# Side-chain swaps in a nanobody against TusB/DsrH

The target was the sulfur relay protein TusB/DsrH from Halieaceae.

Target sequence: MLLHTLNAGSSTDSFRDCLRSSQSGDAIVLLGDGVYCALANSAARQALDDCPARLLALASDVFAAGIADRVGDVALIDMDAFVALSEFYPRQLAWY

Starting nanobody, numbered sequentially rather than by an antibody scheme: EVQLVESGGGLVQAGGSLRLSCVASGITIGDDIMAWYRQPPGNERDWVATIVRDATTYADSVKGRFTVSRDNAKNTLYLQMNSLEPEDTATYYCWDLDNRIWGQGTLVTVSS

Modelled complex:
Amino acid sequence: MLLHTLNAGSSTDSFRDCLRSSQSGDAIVLLGDGVYCALANSAARQALDDCPARLLALASDVFAAGIADRVGDVALIDMDAFVALSEFYPRQLAWY
Amino acid sequence: EVQLVESGGGLVQAGGSLRLSCVASGITIGDDIMAWYRQPPGNERDWVATIVRDATTYADSVKGRFTVSRDNAKNTLYLQMNSLEPEDTATYYCWDLDNRIWGQGTLVTVSS
Repeated sequence: MLLHTLNAGSSTDSFRDCLRSSQSGDAIVLLGDGVYCALANSAARQALDDCPARLLALASDVFAAGIADRVGDVALIDMDAFVALSEFYPRQLAWY
Repeated sequence: EVQLVESGGGLVQAGGSLRLSCVASGITIGDDIMAWYRQPPGNERDWVATIVRDATTYADSVKGRFTVSRDNAKNTLYLQMNSLEPEDTATYYCWDLDNRIWGQGTLVTVSS
């Protein structure tokens, strides 16, 4: 089980590699520039929804980007919840 | 059949409190990542809170007033809402991320 953090836009190799590496039981946390991948009705969001990993986004980055009302049902977490999530994953990969 | 059923909504005066329940059946919510959303009349669904095991995250508009908790023995997620304001008027929905299931919603109306 892997925890992925994705800090890259949907046109990047990092985005594609993150999705390709994800497996059932994994989680993907969108942060930084990656939060734009959560925009509802986008090709990026469709690809993430088709992915077997759980999808979450860092709330502060979503709100700072001004897109909180456009990300639909993506679960938002703060840093404390991110730390709690990370403690359940023995391995973590950062994509940027 | 797998269901989430919200209850506890109703009419309350500003400054009042309500406790919403989300009872799961057909699944065990256990350690599922779950969230509360609300949809004000005529508006988009807004994120309210997320729970990751025992860690909780809140939207700024409800922080300090709302509390999420979970009782696994009752297979139930709760939303305690205090110091309610008219802006809190909405249909409240429970969401289970792991099972990708919404509840049917419970209406909360806060009168001034």

All structures and binding effects described here were predicted by computer, and none was measured.

## Trial 1: T57S + R100K

The model indicated improved binding for T57S + R100K, and the pair entered the baseline. In CDR2, serine kept threonine's contacts with target I77 and D78, including hydrogen bonds to the backbone and side chain of D78. In CDR3, R100 had hydrogen-bonded to the backbone of target D49, whereas lysine only grazed that residue. These contacts did not explain the gain, and this trial could not apportion it between the swaps.

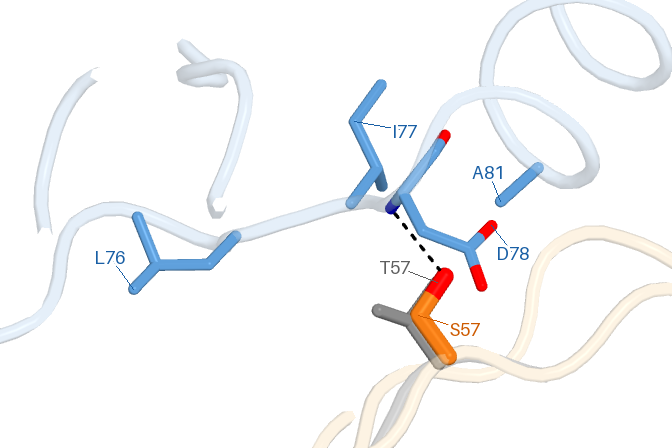
T57S, with the old side chain in gray, the new one in orange, and target L76, I77, D78 and A81 in blue. Here and below, any dashes link polar atoms that lie close in one sampled model; some don't hold up in repeat predictions, and the text doesn't count them.

## Trial 2: A55K

When A55K was put into the binder, predicted affinity fell sharply. This CDR2 position exchanged its contact with target A81 for one with A84, a helical turn away, and binder W47 lost target F63. A long, charged side chain probably suited this alanine-lined surface poorly. The swap was dropped.

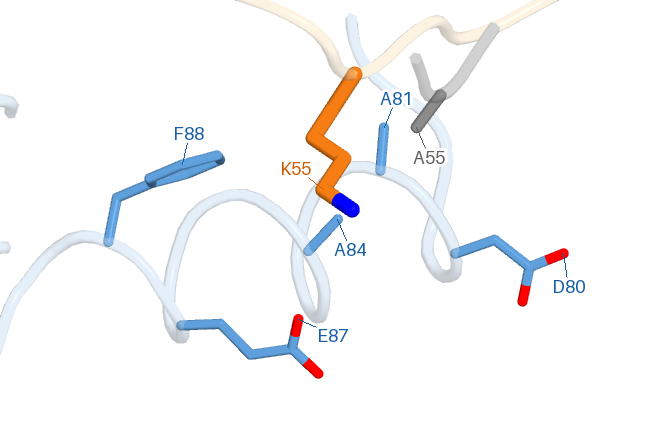
A55K beside target D80, A81, A84, E87 and F88.

## Trial 3: T56F

T56F tied with the baseline in predicted binding and was not kept. Threonine and phenylalanine alike only skirted target D78, so the added ring in CDR2 apparently had no target surface to cover.

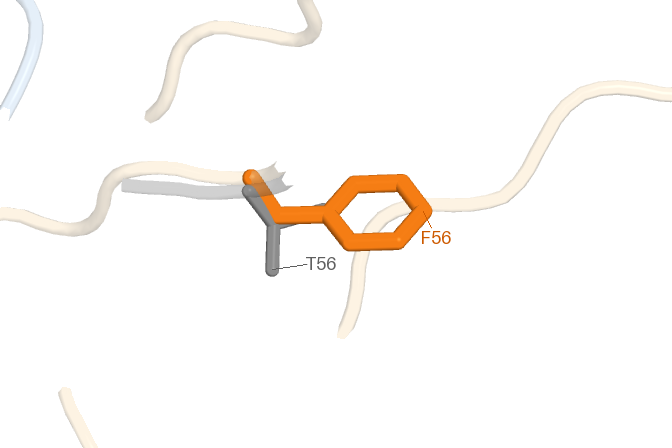
T56F, with no target residue near enough to be drawn.

## Trial 4: I33V + S57N

Modelling of I33V + S57N gave severely impaired binding, and the variant could not be placed reliably on the target. Valine shortened a CDR1 side chain that had rested against target L56, while asparagine put a larger amide in place of the hydroxyl beside target D78. Either could have been responsible, and neither was retained.

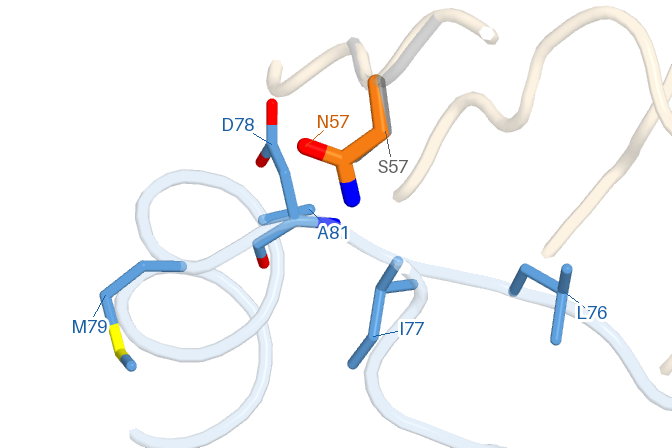
S57N, overlaid on the earlier design's pose, with target L76, I77, D78, M79 and A81.

## Trial 5: V52D

With V52D in the binder, expected affinity dropped steeply, and no dependable binding arrangement emerged. In the baseline, V52 of CDR2 lay against A81, A84 and L85 on a target helix. A carboxylate there would probably have had to shed water without finding a polar partner. Valine stayed.

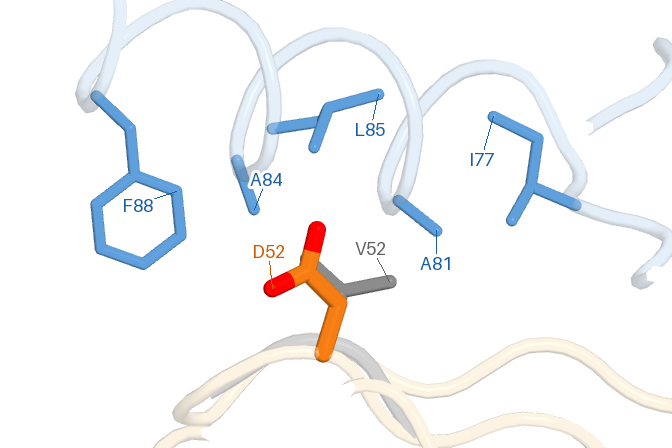
V52D, superimposed on the earlier design's pose, with target I77, A81, A84, L85 and F88.

## Trial 6: R53Y

R53Y had the advantage over the baseline in predicted binding and was carried forward. Arginine at this CDR2 position had contacted target F88, and tyrosine reached both F88 and L85. An aromatic ring plausibly matched that nonpolar patch better than a flexible, charged side chain. Elsewhere, binder I33 gained contact with target R54, and binder T50 lost target I77.

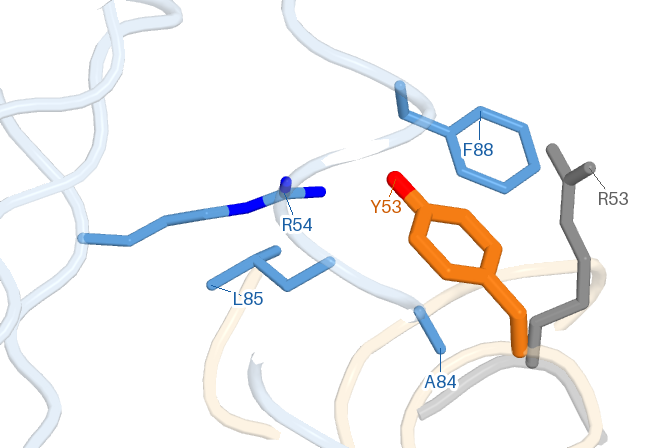
R53Y beside target R54, A84, L85 and F88.

## Trial 7: D98S

The model returned much weaker binding for D98S, which was discarded. The salt bridge from D98 in CDR3 to target R54 became a hydrogen bond. Binder L97 also lost target R54 and picked up A75, while binder T50 regained target I77. A neutral hydroxyl seemed to be an inadequate replacement for the charge pairing with R54.

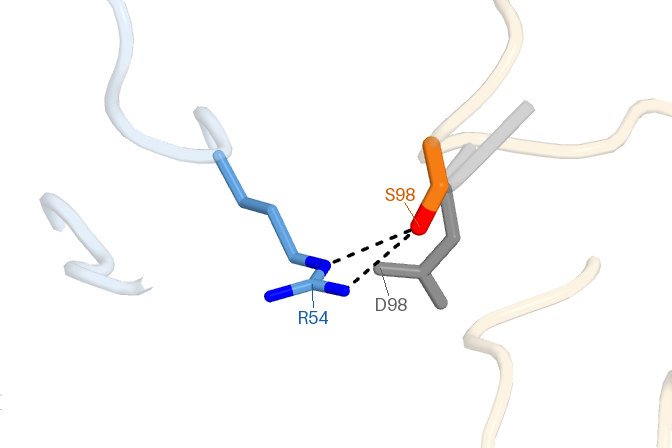
D98S beside target R54.

## Trial 8: D98G

When D98G was introduced, predicted affinity held roughly level, and the baseline kept D98. Glycine scarcely reached target R54, but binder D32 formed a salt bridge with that arginine instead. This substitute, absent with serine, may explain why glycine was tolerated. In addition, the hydrogen bond from binder Y37 moved along the target backbone from V74 to A75, binder T50 regained target I77, and binder W47 lost target A59 and F63.

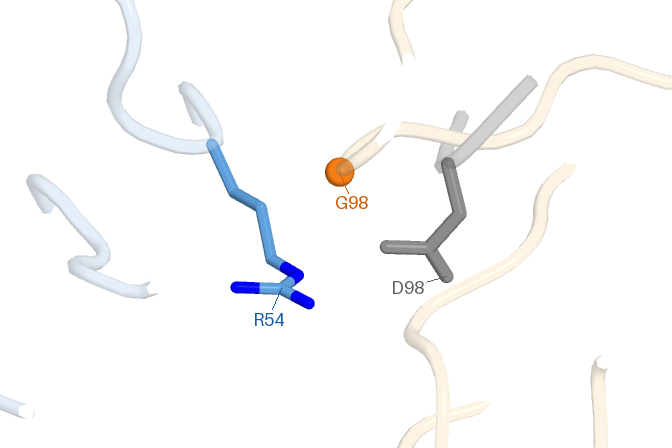
D98G beside target R54.

## Trial 9: S57F

Set against S57F, the baseline had a large advantage in computed binding and was retained. The variant had no trustworthy placement on the target. Phenylalanine removed the hydroxyl that could hydrogen-bond to target D78, and its ring was probably too bulky for the space beside target I77 and D78.

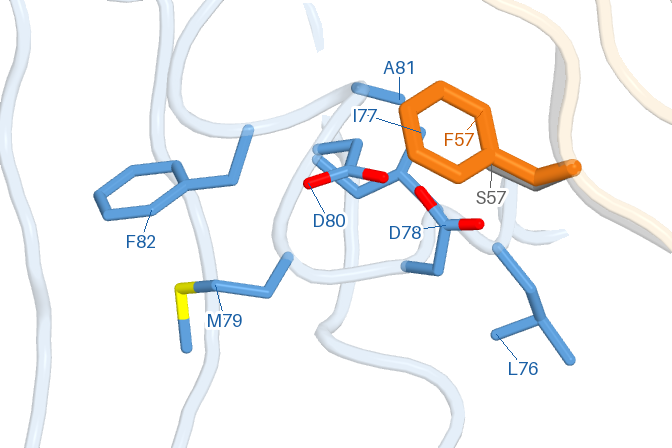
S57F, overlaid on the earlier design's pose, with target residues L76 through F82.

## Trial 10: Y53Q

The prediction for Y53Q was impaired binding, so tyrosine remained. Glutamine still touched target F88 but no longer L85, much like the original arginine. This supported the inference that a broad ring served this patch better than a slender, polar side chain.

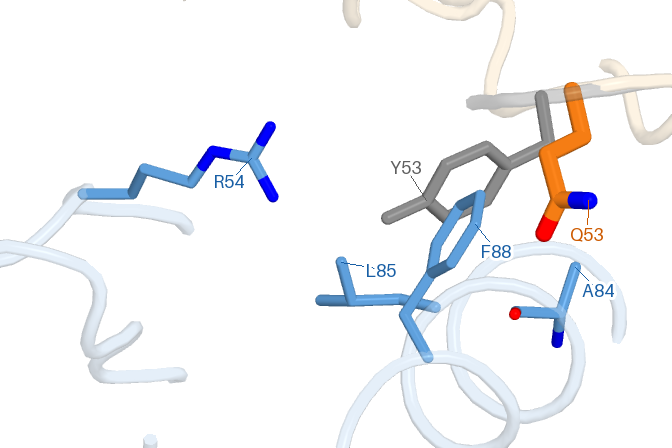
Y53Q beside target R54, A84, L85 and F88.

## Trial 11: S57M

Putting S57M into the binder lowered predicted affinity greatly and left the geometry of the complex uncertain. Methionine is more flexible than phenylalanine, but it is likewise larger than serine and has no hydroxyl to offer target D78. Flexibility apparently did not compensate, and the swap was rejected.

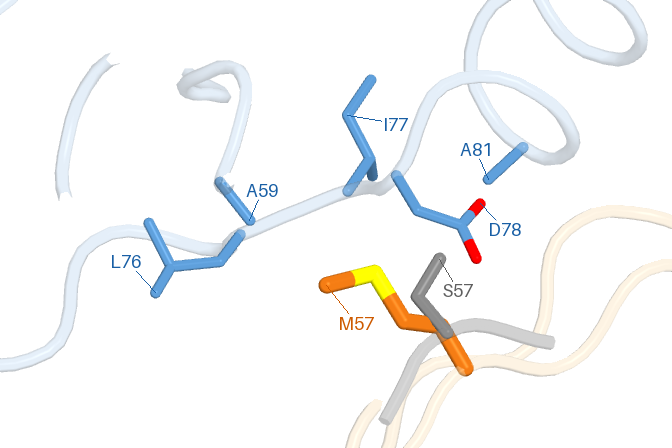
S57M with target A59, L76, I77, D78 and A81.

## Trial 12: S57M + D98W

S57M + D98W fell far behind the baseline in modelled binding and was set aside, with no reliable complex to inspect. The pair removed both the hydroxyl facing target D78 and the carboxylate facing target R54. Because S57M alone had already caused a large loss, the effect of tryptophan could not be judged.

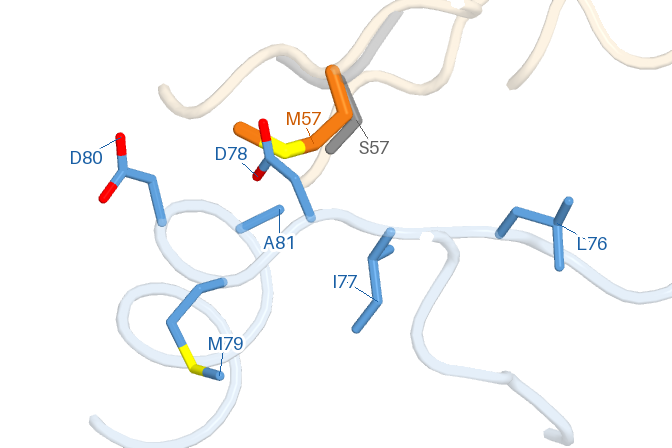
S57M from the paired variant, laid over the earlier design's pose, with target residues L76 through A81.

## Trial 13: S57T

The model reported weaker binding for S57T, and serine was kept. Restoring the starting residue preserved the packing with target I77 and D78 and the hydrogen bonds to D78, so the contacts did not account for the loss. Threonine's extra methyl group may have crowded the site. This reversal suggested that T57S had contributed to the gain in trial 1, although the role of R100K remained unknown.

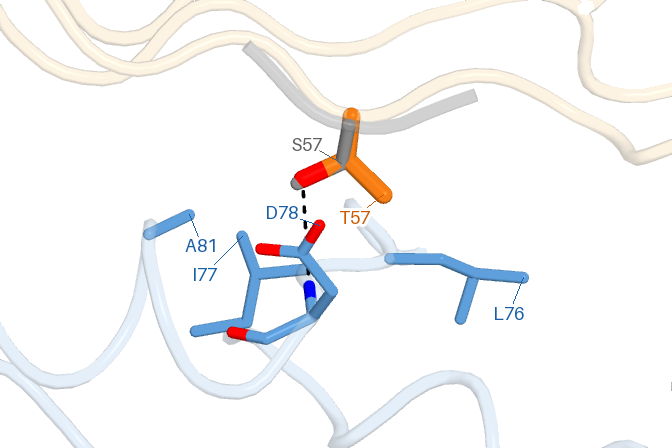
S57T beside target L76, I77, D78 and A81.

## Trial 14: Y53R + L97I

With Y53R + L97I in place, expected affinity declined, and neither swap was adopted. Arginine held on to target F88 but lost L85. In CDR3, leucine had lain against target R54 and L56, whereas isoleucine, which branches closer to the backbone, met target A75 instead. Undoing the favorable swap of trial 6 probably contributed, but L97I was never tested alone.

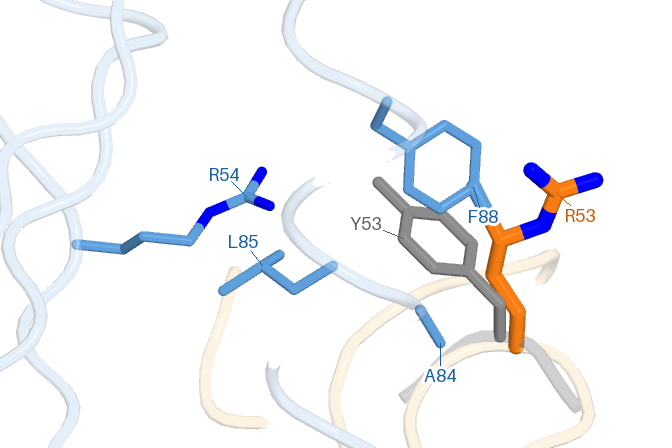
Y53R beside target R54, A84, L85 and F88.

## Trial 15: V52W

Between V52W and the baseline, predicted binding favored the baseline, which kept valine. Valine had contacted target A81 and L85; tryptophan left A81 and spread across target A27, R54, L56, L85 and Y89. Meanwhile, binder Y53 lost target L85 and binder L97 lost target R54. The large ring appeared to gain its wider reach at the expense of other binder side chains.

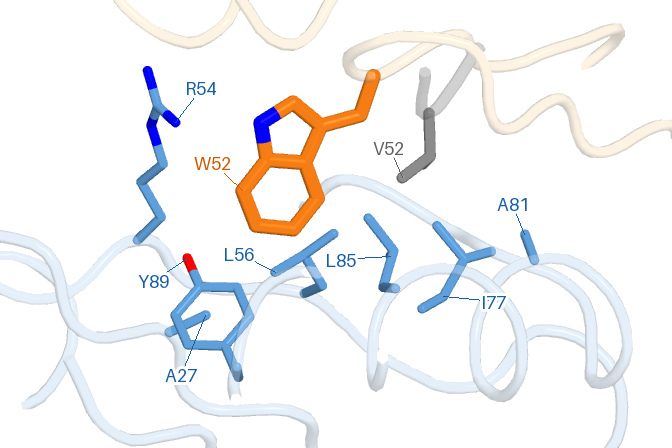
V52W among target A27, R54, L56, I77, A81, L85 and Y89.

## Trial 16: V52N + D98K

Computed binding was heavily impaired by V52N + D98K, and the model settled on no credible complex. Asparagine brought a polar amide to a position that had faced target A81 and L85, and lysine reversed the charge opposite target R54. Both a polarity mismatch and repulsion were plausible, but they could not be separated. The pair was dropped.

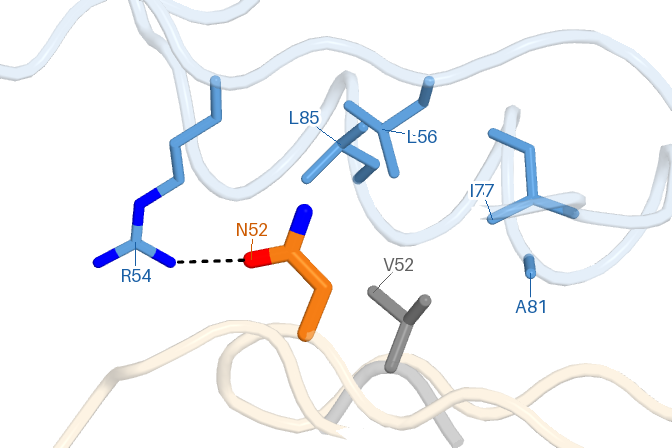
V52N with target R54, L56, I77, A81 and L85.

## Trial 17: I33L + D98Q

When I33L + D98Q went into the binder, predicted affinity fell by a wide margin, and the baseline stood. Leucine kept target L56 but traded R54 for A75. Glutamine lay against target R54 and hydrogen-bonded to it, without a salt bridge. Binder V52 lost target A81, and binder L97 lost target R54.

A new hydrogen bond from binder Y53 to target Y89 and a salt bridge from binder K63 to target D78 did not rescue the variant. The result resembled that of D98S, though I33L may have shared responsibility.

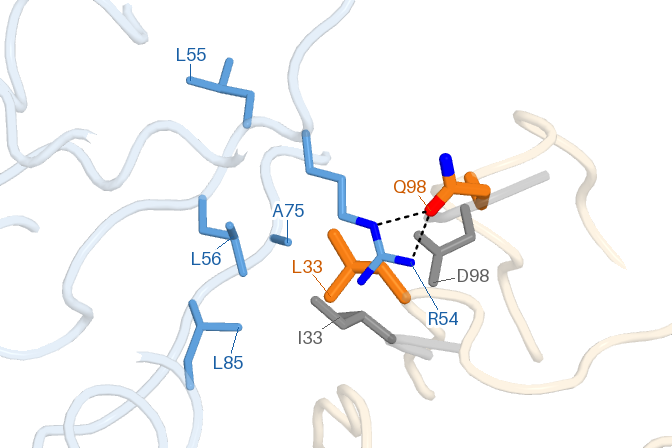
I33L + D98Q beside target R54, L55, L56, A75 and L85.

## Trial 18: T50I

T50I trailed the baseline by far in predicted binding and was not retained. Threonine in CDR2 had hydrogen-bonded to the backbone of target L76, whereas isoleucine only rested against target I77. Losing that polar anchor was a likely cause.

The surrounding interface shifted too: binder I33 lost target L56, binder W47 lost target A59, and binder Y37 lost its hydrogen bond to the target V74 backbone. New packing of binder V52 and D98 against target A84 and R54, respectively, did not make up the difference, nor did a hydrogen bond from binder K100 to the target C51 backbone.

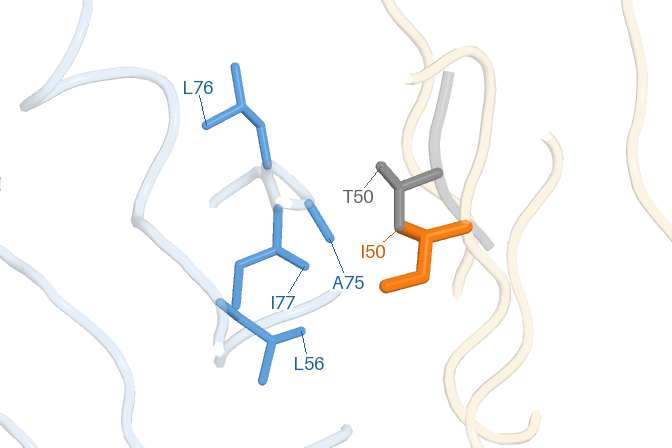
T50I beside target L56, A75, L76 and I77.

## Trial 19: A55I

The model showed improved binding for A55I, which joined the baseline. Alanine had reached only target A81, while isoleucine covered A81, A84 and L85. Given the result with lysine, this helix face seemed to reward added bulk when it was nonpolar.

Binder V52 gave up target A81 and L85, and binder Y53 also gave up L85, so isoleucine partly took over from its neighbors. Backbone hydrogen bonds appeared between binder D31 and target R54 and between binder Y58 and target D78, along with a salt bridge from binder K63 to D78. These may also have helped.

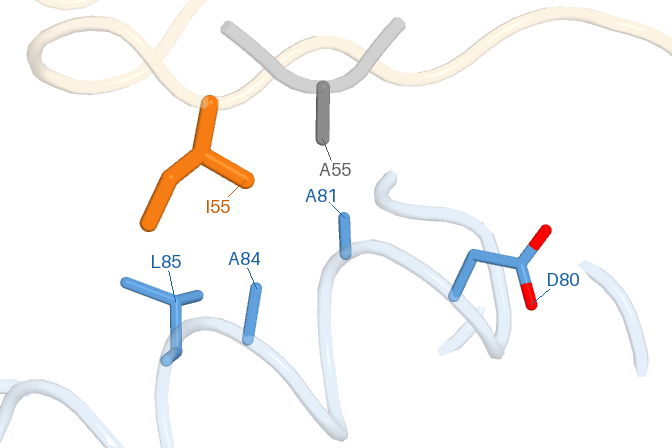
A55I beside target D80, A81, A84 and L85.

## Final design: R53Y + A55I + T57S + R100K

The best design overall came from trial 19 and included the swaps kept in trials 1 and 6. Its predicted binding was far better than that of the starting nanobody, and its interface was modelled with confidence.

Final sequence: EVQLVESGGGLVQAGGSLRLSCVASGITIGDDIMAWYRQPPGNERDWVATIVYDITSYADSVKGRFTVSRDNAKNTLYLQMNSLEPEDTATYYCWDLDNKIWGQGTLVTVSS

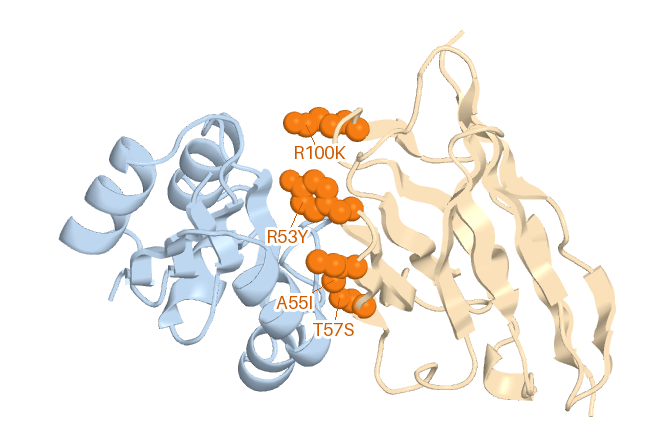
The whole final complex, with the target in pale blue, the binder in pale orange and the side chains that differ from the start as orange spheres.

## What the predictions favored

The predictions favored a CDR2 that offered nonpolar side chains to the target helix bearing A81, A84, L85 and F88. Isoleucine did best at binder position 55 and tyrosine at 53, with a compact valine at 52. Charged residues at these positions, glutamine at 53 and tryptophan at 52 all fared worse.

Along the target loop from L76 to D78, the preference was for small hydroxyl-bearing residues: binder T50 for the L76 backbone and binder S57 for D78. Every larger residue tried alone at 57 was disfavored, even threonine, and nonpolar replacements at either position carried large predicted penalties.

Target R54 appeared to need an acidic partner, supplied by binder D98 or, in the glycine variant, by D32. A neutral hydrogen bond did not appear sufficient. Binder D31 and I33 also met R54 in the final model. The remaining contacts, never tested by a swap, joined binder W47 to target A59, F63 and L76, binder W95 to target D73, and binder Y58 and K63 to target D78.

Overall, the predictions argued against placing charge on the nonpolar helix face, crowding the loop at target D78, or leaving target R54 without an opposing charge.